# Substitutions at the interface of a minibinder with a phasin

The target was a phasin family protein from Ectothiorhodospiraceae, or possibly one domain of it. The binding site lay on its helices, and the binder was a helical protein of 65 residues. All structures and binding outcomes described here came from computation, and none was measured.

Target sequence: MMNSDTVNQFQSQIESTIAGPARAYASLVLDHFEQLTNLQLETVKGYTETGLKQTRAALDVKGPSDVQAYVESQQKVAKELGERVKNDVEKVTALNQTFAQNVQKVTQDSAQSVSKATQEGARKATQAAAKTQ

Starting binder sequence: SSSLEGLSSSKQRRILRASASAISSMISIYQRAKENGDDDEDEIEKEVAKVPNASWAEMLRIIKD

Folding the sequences together gives this model.
Amino acid sequence: MMNSDTVNQFQSQIESTIAGPARAYASLVLDHFEQLTNLQLETVKGYTETGLKQTRAALDVKGPSDVQAYVESQQKVAKELGERVKNDVEKVTALNQTFAQNVQKVTQDSAQSVSKATQEGARKATQAAAKTQ
Amino acid sequence: SSSLEGLSSSKQRRILRASASAISSMISIYQRAKENGDDDEDEIEKEVAKVPNASWAEMLRIIKD
């Protein structure tokens, strides 16, 4: 028969074990979102700076030879931006894989903590019962 | 330094929104190609490059507005 102190210690250990993993998952989700957001902001900044530069160059086009030079520059820059976006897709894939691995680790650590708390509670209950007899 | 300096806050937000939309479109083109098993990198790059061309025309309209 468990006494009040043993039950309270067991419940507190279980609650701490559950609250800790919940905080860890929340932290992982926030870190992942922040990394994705930072990547997107960096890409938007670079795209915008390059796009404004190209837009201002368009304003300086005055004749047919300027049009040809502008078109050649625009094609080169558009290709470079496409390659940058392709690189960002690869970075997102890597971030998603790291996030999945980190979630799995928290899950494993949490299962281990619950197993230890259950084993500790059962041991203390056995000890308390032995003392009563 | 930022090329956005000297533009109103409204124009800055419109330009940034247009940039984010263009990037999202380019990502969608790459992802759709990967899902369909398309391996023609040259054709994918040509289609992706059309997005910046349209986006820069929109930026010009915003600046002149």

Each variant was made from the best design so far and compared with it. All substitutions were in the binder.

## Contacts along the binder's three helices

The S55V variant was predicted to bind worse than the starting design. Serine, on the third helix, had both touched and hydrogen-bonded to target Y47. Valine kept the contact but lacked a hydroxyl, suggesting that the hydrogen bond mattered.

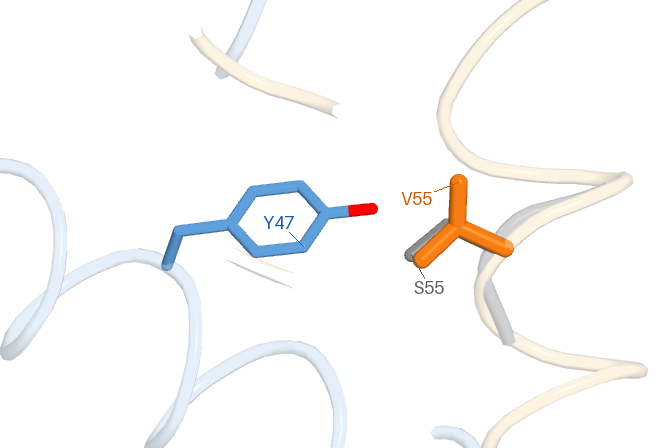
S55V beside target Y47, with the old side chain in gray, the new one in orange and target residues in blue. These views use one predicted model apiece and draw its polar contacts as dashes; the description keeps to bonds found in a majority of the models.

Together, I23L, Y30Q and S55M were predicted to bind far worse. On the second helix, I23 had rested against target T43, V44 and Y47, and Y30 against target G82, V85 and K86. The variant had no reliable bound arrangement, and no single substitution could be blamed.

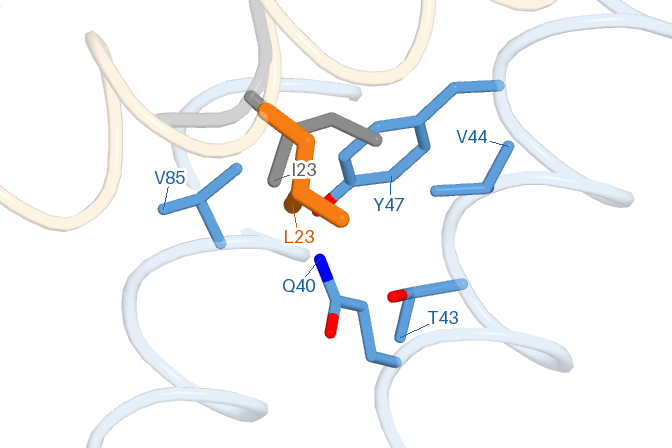
I23L with target Q40, T43, V44, Y47 and V85.

L4N gave a design predicted to bind far worse. This first-helix leucine had lain against target T48 and L52, and with asparagine the binder could not be placed confidently. A polar amide was probably a poor replacement for a hydrocarbon contact.

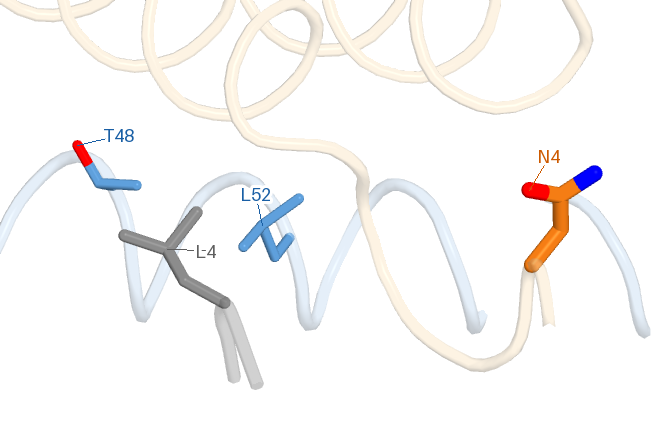
L4N, overlaid on the earlier pose, with target T48 and L52.

With Y30I, the binder was predicted to bind far worse, and its position became uncertain. Tyrosine had covered part of the target helix and hydrogen-bonded to the backbone of target G82. Isoleucine, shorter and without a hydroxyl, presumably could not do both.

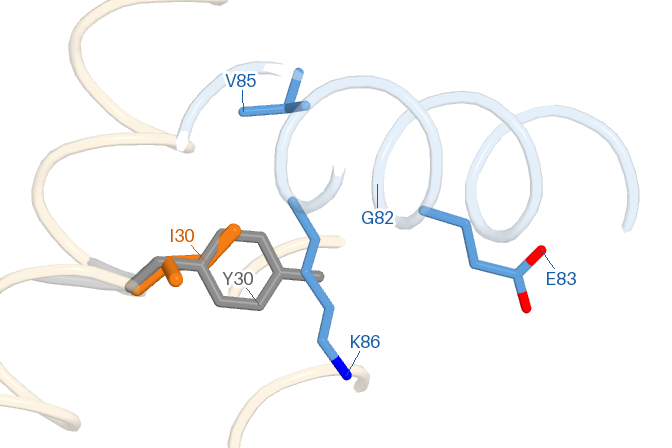
Y30I, overlaid on the earlier pose, with target G82, E83, V85 and K86.

I23H was predicted to bind better and became the best design so far. Histidine retained isoleucine's contacts with target T43, V44 and Y47 and added a hydrogen bond to target D88. Nearby, binder A20 gained contact with target V44, although binder L4 and Y30 each lost a contact. The ring seemed to suit a site with nonpolar surface beside a carboxylate.

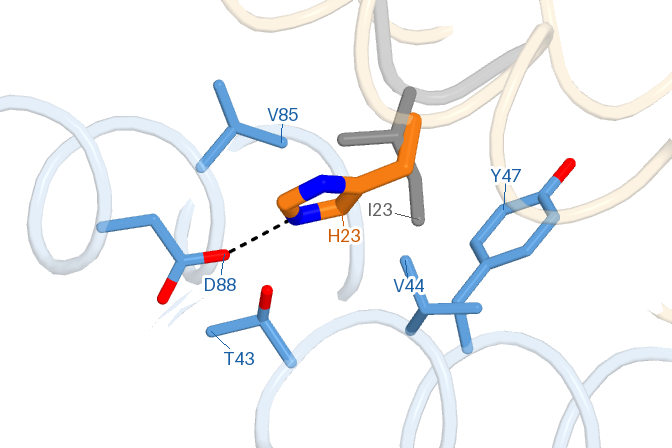
I23H with target T43, V44, Y47, V85 and D88.

The I63N variant was predicted to bind worse. Isoleucine, near the binder's C terminus, had leaned on target T55, whereas asparagine made no lasting contact. Binder P52 and W56 also lost touch with target A78, so I63 may have helped seat the third helix.

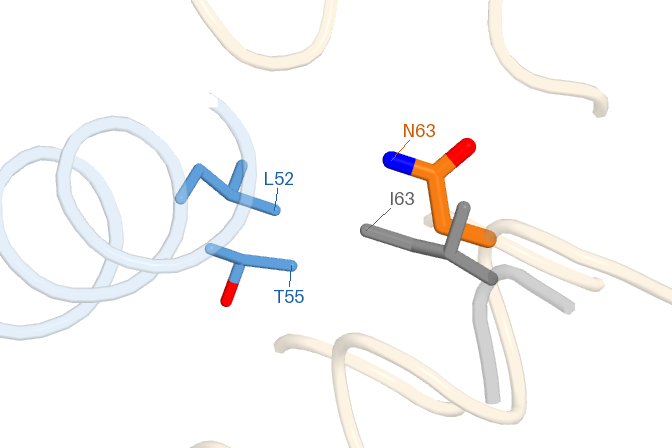
I63N with target L52 and T55.

## The surface between target Y47, Q74 and V85

M26I left the binder predicted to bind far worse, with no dependable placement. Methionine, on the second helix, had spanned target Y47 and V85, which a shorter, branched side chain might not manage.

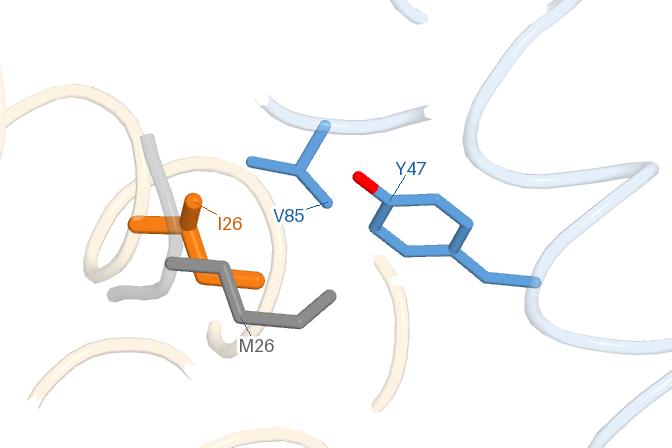
M26I with target Y47 and V85.

M26F was predicted to bind far worse and also yielded no trustworthy complex. Both replacements were hydrophobic, so the space between target Y47 and V85 apparently favored methionine's slim, flexible shape.

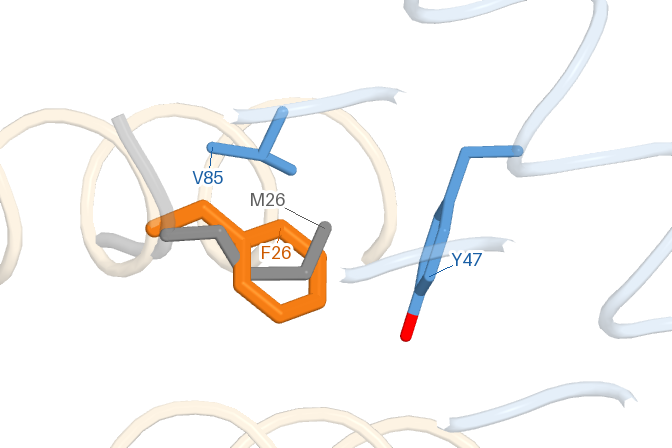
M26F with target Y47 and V85.

The design carrying W56R was predicted to bind far worse. Tryptophan, on the third helix, had covered target G51, Q54, Q74, V77, A78 and L81. Arginine gave no convincing bound structure, perhaps because it brought a charge to a patch with no acidic partner.

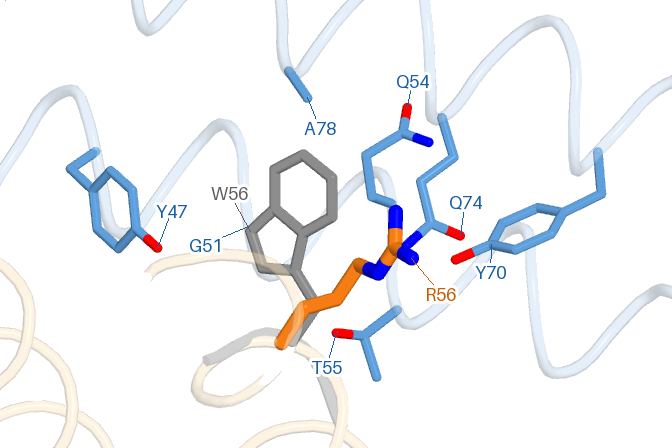
W56R, overlaid on the earlier pose, with target Y47, G51, Q54, T55, Y70, Q74 and A78.

W56T was predicted to bind better and was carried forward with H23. Threonine gave up most of tryptophan's contacts, but still touched target Q54 and formed a hydrogen bond to target Q74. The backbone of binder P52 also bonded to target Q74, while binder M26 reached target L81 and binder M59 reached target T55. A small polar residue may have let its neighbors settle closer.

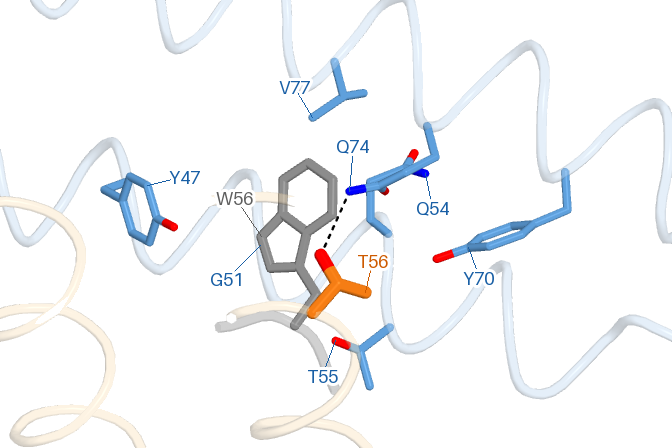
W56T with target Y47, G51, Q54, T55, Y70, Q74 and V77.

The E45F variant was predicted to bind far worse. Glutamate, on the third helix, had sat near the like charge of target E83, and phenylalanine instead lay against target G82 and E83. Binder E41 gained a salt bridge to target K86, but binder M26 lost target L81, and binder P52 lost target Q74 and A78. Those losses may have outweighed the relief of repulsion.

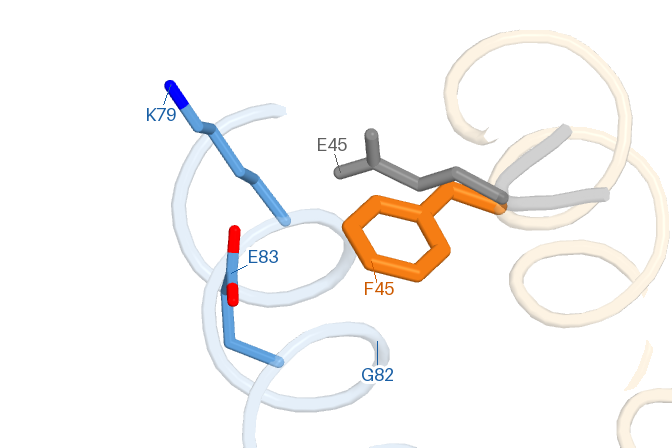
E45F with target K79, G82 and E83.

Combining S3Y, P52N and L60Q produced a design predicted to bind far worse. Y3 touched target L52, K53 and R56 but lacked the earlier backbone hydrogen bond to target R56. N52 bonded to target Y47 and Q54 while losing target Q74 and A78, and Q60 kept target T55 but lost target L59. The binder shifted, and its N53 no longer bonded to target Q74. The individual effects could not be separated.

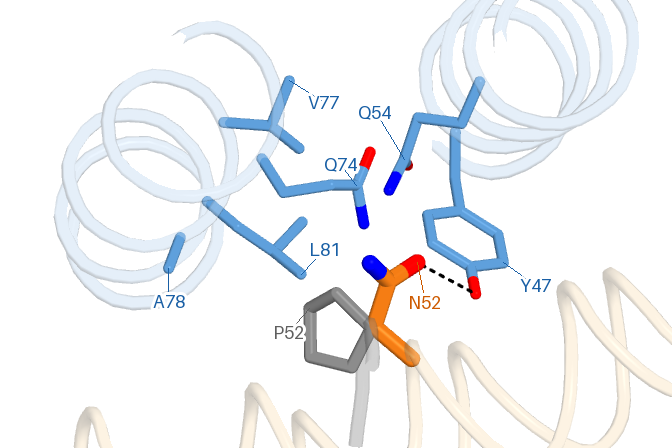
P52N with target Y47, Q54, Q74, V77, A78 and L81.

A variant with M26F, S55M and L60E was predicted to bind far worse, and its binding mode was unresolved. It removed the serine that bonded to target Y47 and put a charge where leucine had met target T55 and L59. M26F had already been unfavorable alone, so little could be concluded about the other two.

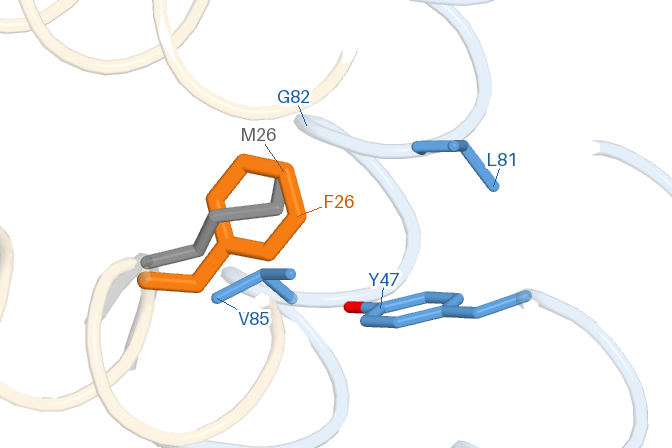
M26F with target Y47, L81, G82 and V85.

## The second helix and its third-helix neighbors

H23N was predicted to bind far worse, leaving the binder's location in doubt. Asparagine can donate hydrogen bonds, but it probably lacked the size to cover target T43, V44 and Y47 while reaching target D88, as histidine had.

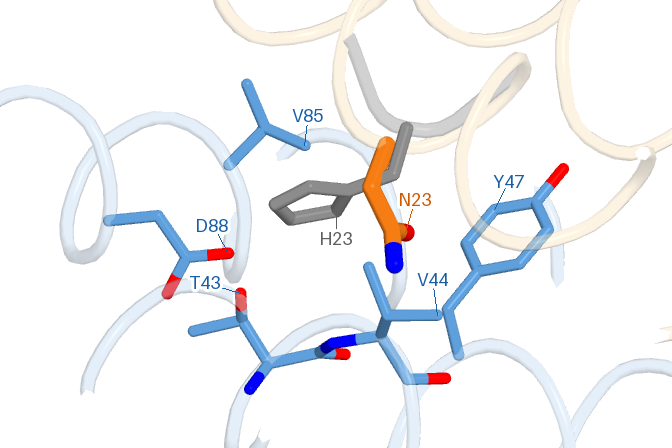
H23N, overlaid on the earlier pose, with target T43, V44, Y47, V85 and D88.

M26I, now in the design containing T56, was predicted to bind far worse. Methionine here touched target Y47, L81 and V85, and isoleucine again gave no reliable complex, consistent with a need for reach and flexibility.

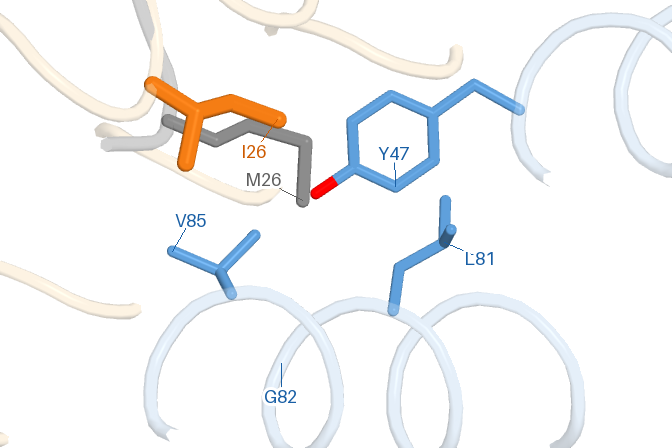
M26I with target Y47, L81, G82 and V85.

With A20S, A49F and M59T, the binder was predicted to bind far worse. A20 had touched target V44, A49 target A78, and M59 target Y47, G51 and T55. Added polarity, crowding or lost reach could each have contributed, but the placement was too uncertain to tell.

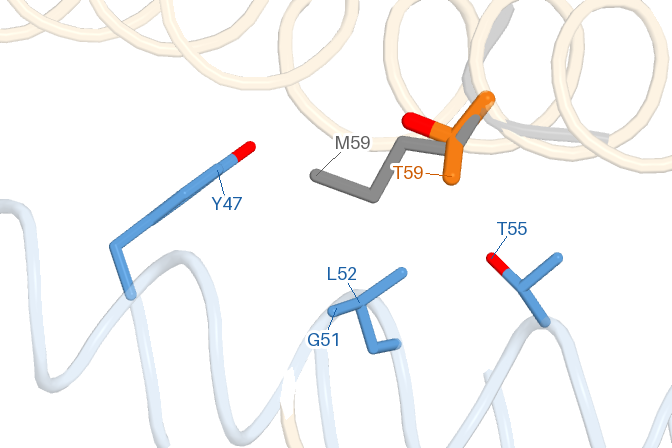
M59T, overlaid on the earlier pose, with target Y47, G51, L52 and T55.

The combination of A22F, H23V and N53S was predicted to bind far worse. It put a large ring where alanine had met target Y47, and replaced the side chains that bonded to target D88 and Q74. No credible bound arrangement emerged, and the cause could not be isolated.

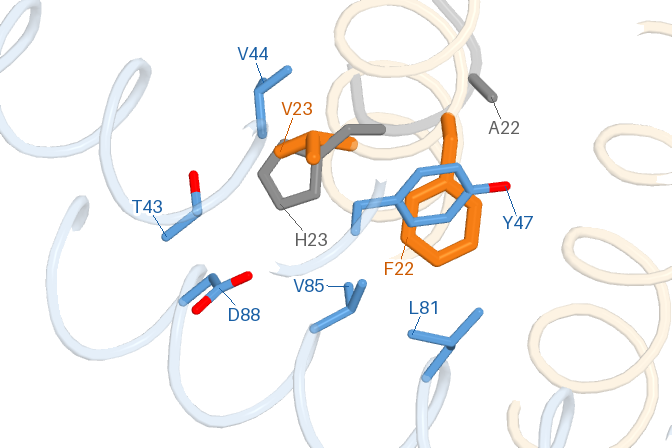
H23V and A22F, overlaid on the earlier pose, with target T43, V44, Y47, L81, V85 and D88.

H23Y, V48I and P52F together were predicted to bind better, and all three were kept. Y23 preserved the hydrogen bond to target D88 and contacts with target T43 and Y47, exchanging target V44 for V85. Binder V48 had only grazed target G82, whereas I48 met target V85. F52 lacked the earlier backbone bond but spread across target Y47, Q54, Q74, V77, A78 and L81, much of the surface once covered by binder W56. Binder E45 also left target E83 for K79. Fuller nonpolar packing plausibly helped, although no one substitution could be credited.

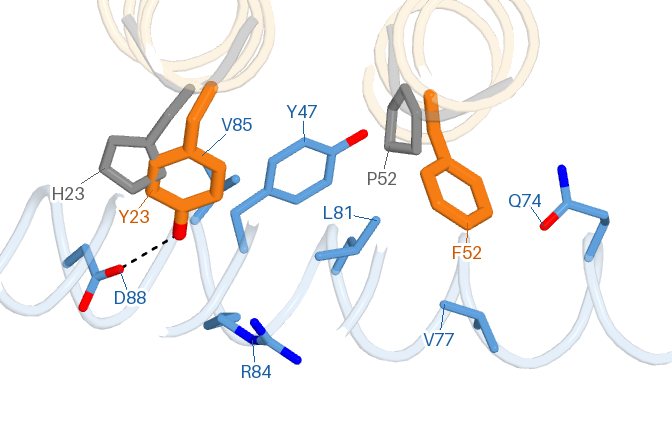
P52F and H23Y with target Y47, Q74, V77, L81, R84, V85 and D88.

The Y23A variant was predicted to bind far worse. Alanine only brushed target T43, losing tyrosine's contacts with target Y47 and V85 and its bond to target D88. Like the asparagine result, this suggested that the position needed both size and polar reach.

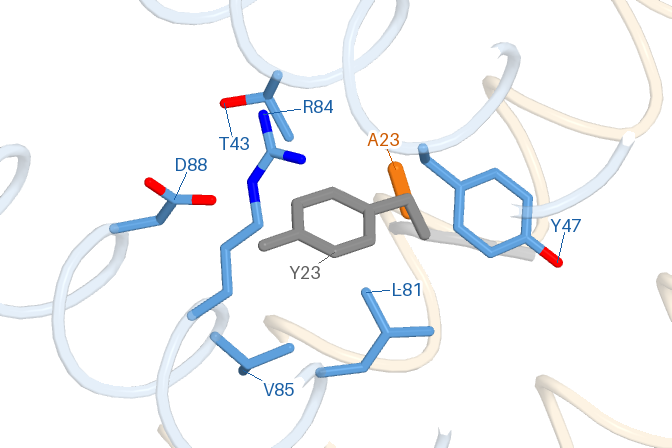
Y23A with target T43, Y47, L81, R84, V85 and D88.

## The interface as a whole

The best design overall carried I23Y, V48I, P52F and W56T relative to the start. It was predicted to bind far better than the starting design, with a confidently modelled interface.

Final binder sequence: SSSLEGLSSSKQRRILRASASAYSSMISIYQRAKENGDDDEDEIEKEIAKVFNASTAEMLRIIKD

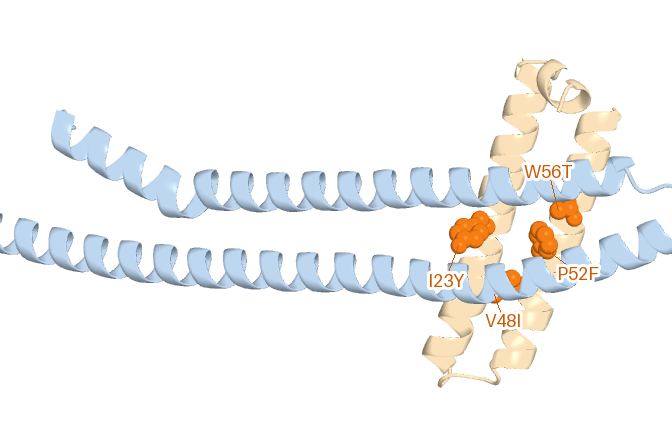
The final complex, with the target in pale blue, the binder in pale orange and side chains that differ from the start as orange spheres.

The predictions favored close packing around target Y47 and V85, supported by a few hydrogen bonds. Binder position 23 did best with a ring able to bond to target D88, either histidine or tyrosine. Position 26 favored flexible methionine, position 30 tyrosine, and position 55 a serine bonded to target Y47. Target Q74 was well served by a small polar threonine at binder position 56, alongside binder N53. Phenylalanine at 52 and isoleucine at 48 filled the adjacent surface, though they were tested only together with Y23. Toward the binder's ends, leucine at 4 and isoleucine at 63 were preferred to asparagine.

The predictions disfavored alanine or asparagine at binder position 23, branched or aromatic replacements at 26, isoleucine at 30, valine at 55 and arginine at 56. They also argued against phenylalanine at 45, even though it removed an apparent charge clash.